# Fitting a nanobody to a bacterial acyl-ACP thioesterase

A phenylalanine right beside the N-terminus marks this site on a bacterial acyl-ACP thioesterase, with an acidic loop close by. All structures and binding changes here are computed from modelled interfaces, and none is measured.

Target sequence, possibly one domain of the enzyme: MFYQEDYRPRLADYDRRGRLSYEAILQILETAGSHHSDTVNDSVIAGSQSGIAWILADWHVRIQKRPESGDELHIATWVRGKARAGAILRGFLVTDKSGNEMLRAEARTALYDTERGRPTRISEALFAAYGPEDEAVFEEGAVRLRPQEHYRRAMPLILRRSDIDYNNHVHNTRYMGFALEALPPEAYERDELKELCIAYLKPVKAGDAVTLKYSPVENTHAVAVFAGATPCALMEFA

Starting nanobody: QVQLQESGGGLVQAGGSLRLSCAASGNTSSSHLMGWYRQAPGKEREFVAAISRSGSIYYADSVKGRFTISRDNAKNTVYLQMNSLKPEDTAVYYCASLVNGYWGQGTQVTVSS

Computed backbone of the complex, before any changes:
Amino acid sequence: MFYQEDYRPRLADYDRRGRLSYEAILQILETAGSHHSDTVNDSVIAGSQSGIAWILADWHVRIQKRPESGDELHIATWVRGKARAGAILRGFLVTDKSGNEMLRAEARTALYDTERGRPTRISEALFAAYGPEDEAVFEEGAVRLRPQEHYRRAMPLILRRSDIDYNNHVHNTRYMGFALEALPPEAYERDELKELCIAYLKPVKAGDAVTLKYSPVENTHAVAVFAGATPCALMEFA
Amino acid sequence: QVQLQESGGGLVQAGGSLRLSCAASGNTSSSHLMGWYRQAPGKEREFVAAISRSGSIYYADSVKGRFTISRDNAKNTVYLQMNSLKPEDTAVYYCASLVNGYWGQGTQVTVSS
Repeated sequence: MFYQEDYRPRLADYDRRGRLSYEAILQILETAGSHHSDTVNDSVIAGSQSGIAWILADWHVRIQKRPESGDELHIATWVRGKARAGAILRGFLVTDKSGNEMLRAEARTALYDTERGRPTRISEALFAAYGPEDEAVFEEGAVRLRPQEHYRRAMPLILRRSDIDYNNHVHNTRYMGFALEALPPEAYERDELKELCIAYLKPVKAGDAVTLKYSPVENTHAVAVFAGATPCALMEFA
Repeated sequence: QVQLQESGGGLVQAGGSLRLSCAASGNTSSSHLMGWYRQAPGKEREFVAAISRSGSIYYADSVKGRFTISRDNAKNTVYLQMNSLKPEDTAVYYCASLVNGYWGQGTQVTVSS
């Protein structure tokens, strides 16, 4: 089943130039996925309270046209299929009212048994309830992110209380905002990112000492989030 | 690549019916979500209906109960049955492969009062 909804961005979703912020893009996509889960009685909040949680593993986002002030978004999302290690693939397409593409994305998620502390397989009944659609988002093979051997810069980041979600972890969409702080000023001001790749390796918790690390890698910006010496998220932007 | 060809447009009296067809050719294995948009003179193109290969169906509120979308996967063809037509339904109707972003040339539907 292709779950579909319309979204009018809030004022806070726009950056200072009147364009949908990269963080807002991820928040809007994650919210549409959560709404789809609600329609099949797989609520994210209720699931986490019963010892089962969806864990977001990675994002791939491609921006054809950055949404701007006054745009209304049509968001389609669907469970595409199963991947290795029990992961679930979810596709996204965002269009204007005329069906012109603004952006597309793929997320990888896994179902996690919090009582046993390990990934678990989705039941066939729940998987069928999502009505899987074998519609590919990207023709390219999977993008695999790896830590750089060296990062050109590093900076500390003080977590705010508001960065922590209902699971006592930094909310996944916050990492994008952190990555933007790590960019060189000229790259940040250019605001021309069209390809976003994010891998979530380990959750950052309240009280962790967070370091952002940055390096340019060919035509991309590589950013990593560390808790102490542990890499928690890897991001590459172009 | 997917090529889309609409047919079945024409002139019809208000309250009448018309059936549009969209034949898909090329790499049709990637055309899972198919649908219809329409563009009236002086207006922006708007969503009408969509159908997935698995049979999930989606309608714009303005056409619910009057239009029926269907598909024949063996023929790679999508249909739009339009009943109780109104002058406001006058538009060029475009077939689309929605996720892939392929569009047909469009077929004119004119509903006279």

Numbering runs sequentially along each chain, with no antibody scheme. The phenylalanine is target F2, and the acidic loop carries E133, D134 and E135. Binder L33, S52 and Y58 gather around F2, while CDR1 and CDR2 meet the acidic loop. Binder V99 rests on target W78 and E135, and framework residues Y37, R45 and W103 cover the target's S98–N100 loop. Every substitution is in the binder, and the starting design is the first lead.

## 1. S52Y and S54Y

Both CDR2 serines hydrogen-bond to target E133, and S52 also lies against F2. The double tyrosine mutant is predicted to bind far more weakly than the current lead. It has no reliable pose, perhaps because two large rings cannot fit where the serines sat.

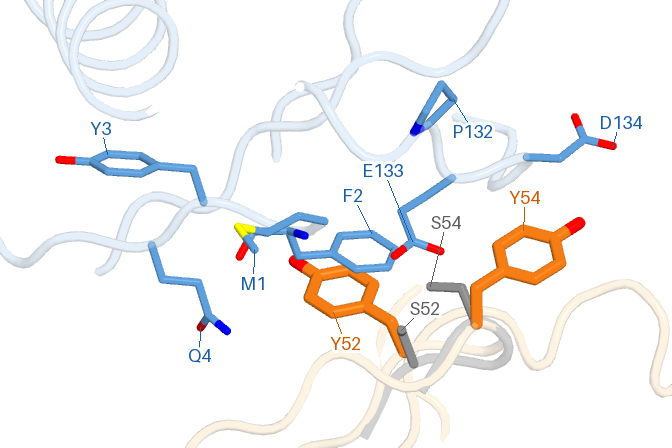
S52Y and S54Y laid onto the earlier pose near target F2, E133 and D134, with old side chains gray, new ones orange and target residues blue. These views use one predicted model apiece and draw its polar contacts as dashes; only those that persist from model to model count as bonds in the text.

## 2. S31Q, S54Y and L98F

Binder S31 grazes target E135, S54 bonds to E133, and L98 only brushes L93. If tested, this mutant is expected to come out far behind the current lead. Again no convincing pose emerges. S54Y is common to both mutants so far, which makes it suspect without isolating it.

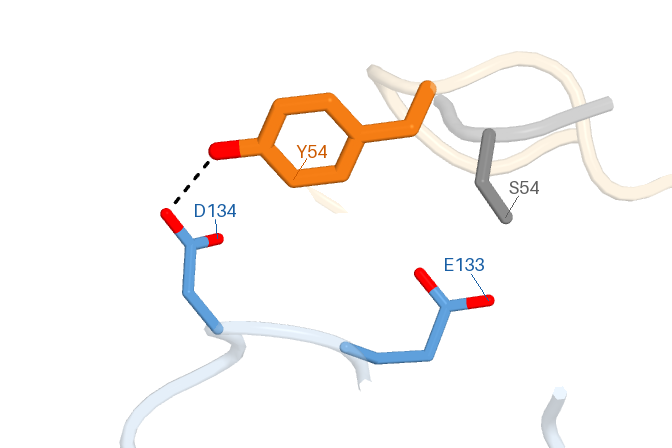
S54Y beside target E133 and D134.

## 3. Y58N and N100P

Binder Y58 leans on target F2 and hydrogen-bonds to its backbone, while binder N100 hardly reaches E135. This pair is expected to make binding much weaker. The model cannot place the mutant with confidence. Losing the ring may cost packing, or proline may distort CDR3.

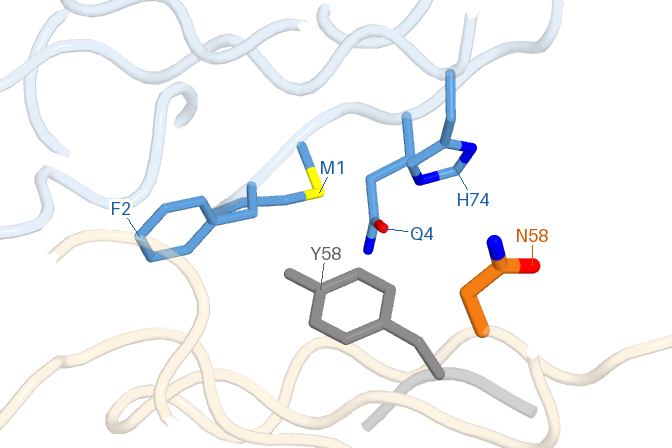
Y58N near target M1, F2, Q4 and H74.

## 4. H32R, S54K and Y58I

Binder H32 lies against target D134 and E135, with a hydrogen bond to each. S54 bonds to E133, and Y58 covers F2. After these substitutions, the modelled binder holds on more tightly, and this mutant becomes the current lead.

R32 keeps the bond to the D134 backbone and adds a salt bridge with that residue. K54 reaches the backbone of target P132, and I58 packs against F2 and Q4. Elsewhere, binder F47 meets target H74, S56 bonds to the F2 backbone, and V99 touches V137. Positive charge plausibly suits the acidic loop, but no single substitution can take the credit.

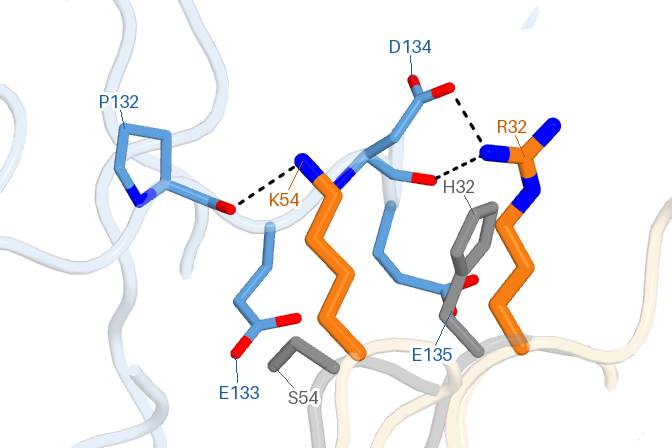
H32R and S54K along target P132, E133, D134 and E135.

## 5. R32G

Binder R32 holds target D134 through packing, a hydrogen bond to its backbone and the salt bridge. The predicted effect of R32G is stronger binding, and the glycine is carried forward.

G32 merely grazes E135, so the contacts do not explain the gain. Glycine may let CDR1 settle more comfortably, or avoid the cost of ordering and desolvating an arginine. A salt bridge visible in a model need not be a net benefit.

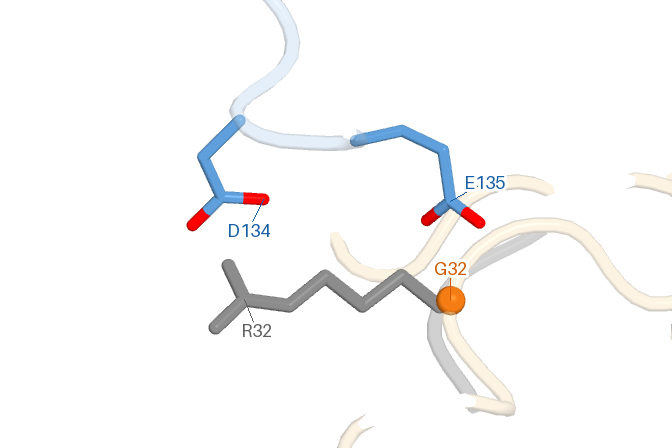
R32G beside target D134 and E135.

## 6. G32K and I58S

Binder G32 scarcely contacts target E135, and I58 now packs against Q4 alone. This mutant's computed binding is far weaker than that of the current lead.

K32 bonds to the D134 backbone and rests on E135, while S58 hydrogen-bonds to Q4. The new polar contacts apparently fail to repay the restored bulk at 32, the lost nonpolar surface at 58, or both.

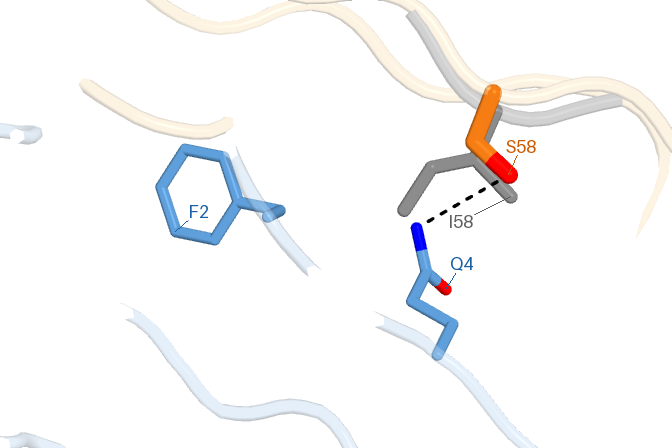
I58S next to target F2 and Q4.

## 7. S52D and K54I

Binder S52 touches target F2 and bonds to E133, and K54 bonds to the P132 backbone. In a test, this mutant would be expected to come out about level with the current lead, which stays.

D52 still packs against F2 and bonds to its backbone, but brings a negative charge close to E133. I54 finds target M1. Binder R53 gains a salt bridge with E133, L33 reaches Q4, and F47 makes a backbone bond with K97. Meanwhile the L33–E135 and S56–F2 hydrogen bonds and the V99–V137 contact disappear. Gains and losses seem to cancel.

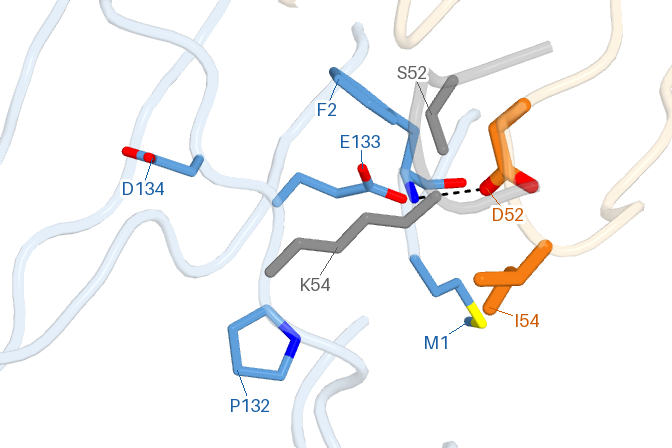
S52D and K54I among target M1, F2, P132, E133 and D134.

## 8. L33A and I58K

Binder L33 presses on target F2 while its backbone bonds to E135, and I58 sits against Q4. There are grounds to expect a large drop in binding. No dependable pose is found. Both substitutions take branched hydrophobic side chains away from the target's N-terminal segment, and either could be responsible.

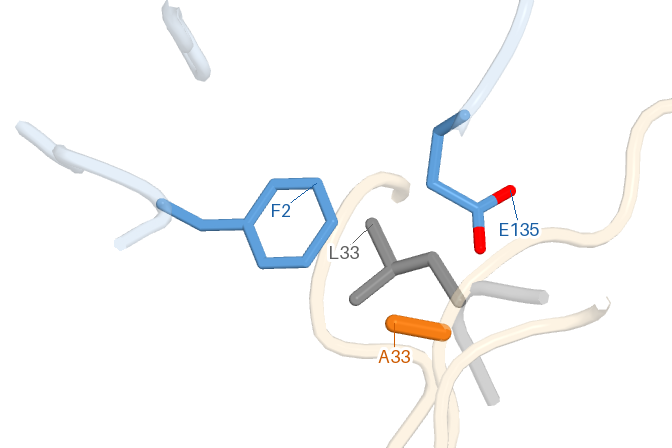
L33A near target F2 and E135.

## 9. G32V and L33Q

Binder G32 makes only glancing contact with target E135, whereas L33 engages both F2 and E135. After this pair, the binder is predicted to hold on far more loosely than the current lead.

V32 packs against E135 and Q33 keeps both of leucine's contacts, but the S56–F2 bond and V99–V137 contact are lost. A polar amide is probably a poorer partner for the phenyl ring, and valine may restrict a backbone that glycine leaves free.

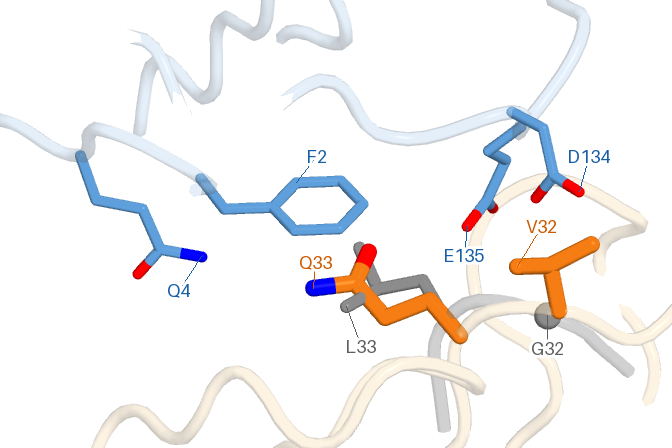
G32V and L33Q with target F2, Q4, D134 and E135.

## 10. S31V and L98I

Binder S31 has no persistent target contact in the current lead, and L98 just brushes target L93. The computed effect is stronger binding, and both substitutions enter the current lead.

V31 still makes no lasting contact, and I98 touches L93 as lightly as leucine did. The contacts leave the gain unexplained, though β-branched residues might help shape the two loops.

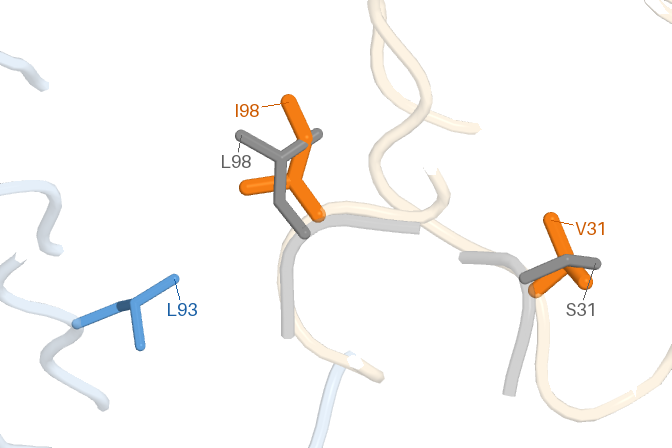
S31V and L98I, with target L93.

## 11. S52R and K54R

Binder S52 retains its contacts with target F2 and E133. In the current lead, K54 adds a salt bridge with D134 to its P132 bond. Predicted binding for the double arginine mutant is far weaker. It has no trustworthy pose, despite the favorable charge. As with tyrosine, position 52 may simply lack room.

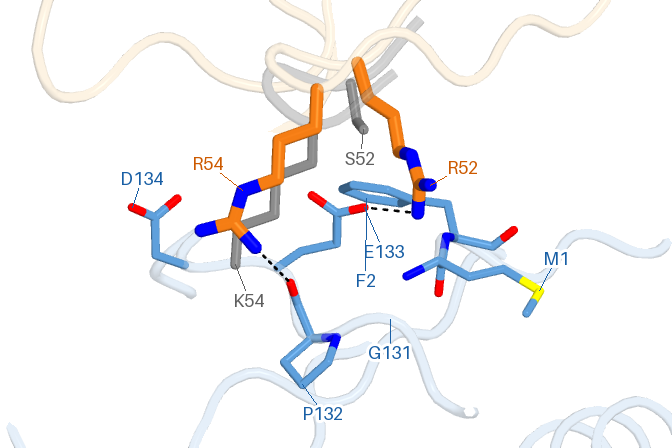
S52R and K54R near target M1, F2, P132, E133 and D134.

## 12. S52G and S56T

Binder S52 bridges target F2 and E133, while S56 lies against M1 and bonds to the F2 backbone. If tested, this mutant is expected to fall behind the current lead.

G52 loses the E133 bond and most of the contact with F2. T56 keeps the backbone bond but packs against F2 instead of M1. Position 52 may need a small polar side chain, though threonine could share the blame.

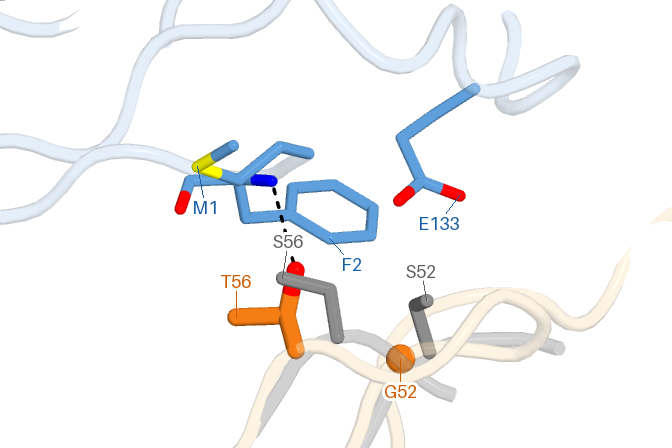
S52G and S56T around target M1, F2 and E133.

## 13. S30G and S52R

Binder S30 only skims target E135, while S52 occupies its place between F2 and E133. Binding is expected to be much weaker here. The pose is uncertain, as in every mutant with a large residue at 52. That repetition suggests crowding, although S52R never appears alone.

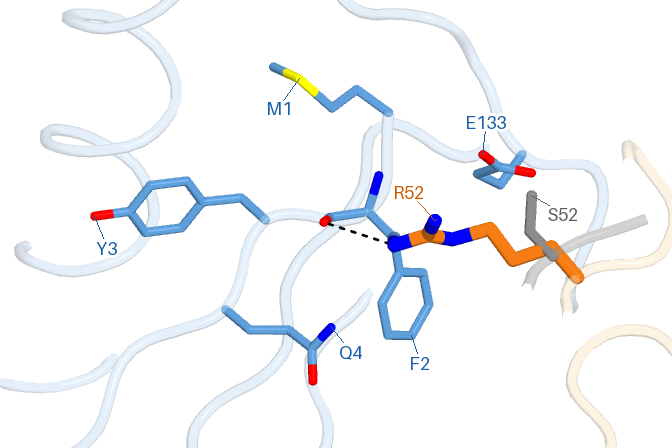
S52R near target M1, F2, Y3, Q4 and E133.

## 14. G32H and K54S

Binder G32 sits at the edge of target E135, and K54 engages P132 and D134. With both starting residues restored, the modelled binder holds on more loosely than the current lead.

H32 bonds to D134 and packs against D134 and E135, and S54 regains its bond to E133. Once again, added contacts at 32 come without a predicted benefit, though the lysine is lost too.

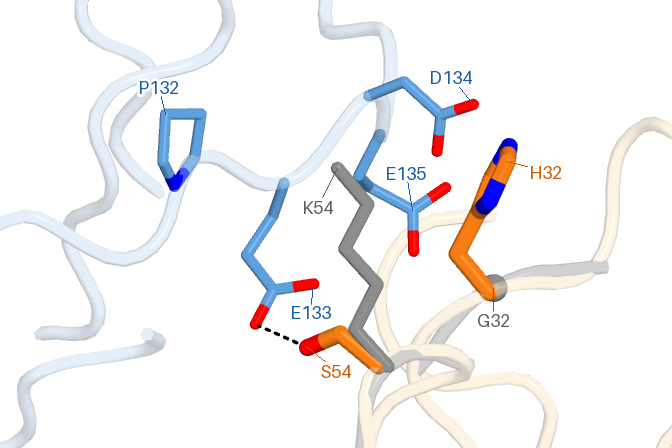
G32H and K54S along target P132, E133, D134 and E135.

## 15. K54S, I58N and N100S

Binder K54 holds target P132 and D134, I58 rests on Q4, and binder N100 has no stable contact. The predicted effect of these three substitutions is weaker binding.

S54 bonds to E133, N58 still packs against Q4, and S100 grazes E135. Binder S56 loses its bond to the F2 backbone. A polar residue at 58 may support this edge less well than isoleucine.

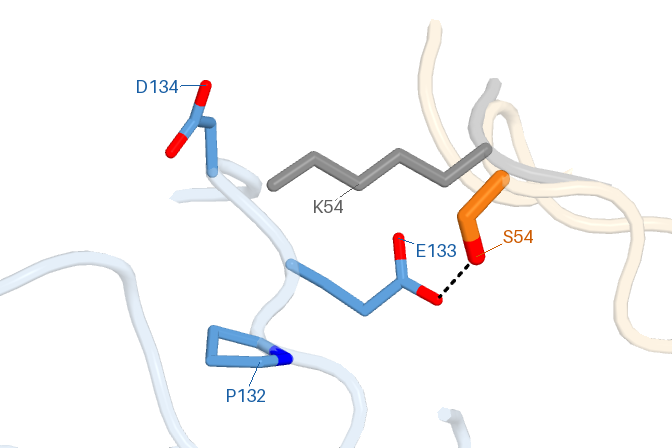
K54S beside target P132, E133 and D134.

## 16. K54S

This substitution alone removes the lysine that bonds to the target's P132 backbone and pairs with D134. The mutant's computed binding is on par with that of the current lead, so K54 stays.

S54 bonds to E133 instead, and binder S56 loses contact with M1. The two ways of engaging the acidic loop appear about equivalent. This points to G32H as the liability in mutant 14, and to I58N or N100S in mutant 15.

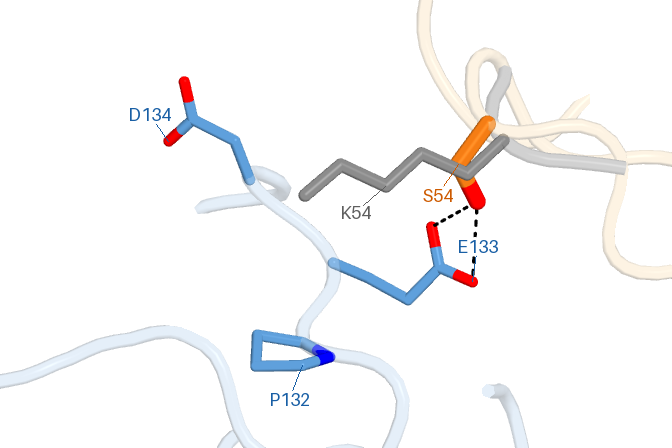
K54S with target P132, E133 and D134.

## What this target wants

The best design is mutant 10, which differs from the start by S31V, H32G, S54K, Y58I and L98I. It is predicted to bind far more strongly, with a confidently modelled interface.

Final nanobody: QVQLQESGGGLVQAGGSLRLSCAASGNTSSVGLMGWYRQAPGKEREFVAAISRKGSIIYADSVKGRFTISRDNAKNTVYLQMNSLKPEDTAVYYCASIVNGYWGQGTQVTVSS

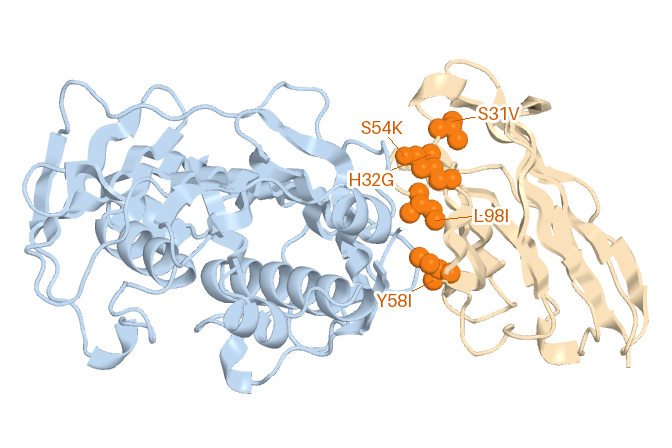
The final complex, with the target pale blue, the binder pale orange and side chains that differ from the start as orange spheres.

The predictions favor close, modestly sized packing around the target's N-terminus. That means leucine at binder 33 against F2, isoleucine at 58 against Q4, and serine at 56 against M1 and the F2 backbone. Position 52 seems to need a small polar residue between F2 and E133, preferably serine, with aspartate tolerated alongside K54I.

At the acidic loop, the predictions favor glycine at 32 over residues that make more contacts. Position 54 accepts lysine or serine about equally. V31 and I98 help as a pair, for reasons the contacts do not reveal.

The rest of the modelled interface is never varied, so its preferences are untested. Binder V99 packs against target W78 and E135 and bonds through its backbone to R104. Framework Y37, R45 and W103 cover the target's S98–N100 loop, and E44 forms a salt bridge with K97.

The predictions argue against bulk at 52, tyrosine at 54, and shrinking L33 or making it polar. They also disfavor serine, asparagine or lysine at 58, though all these warnings rest on combined substitutions. Positive charge alone is no guarantee of better predicted binding to this acidic loop.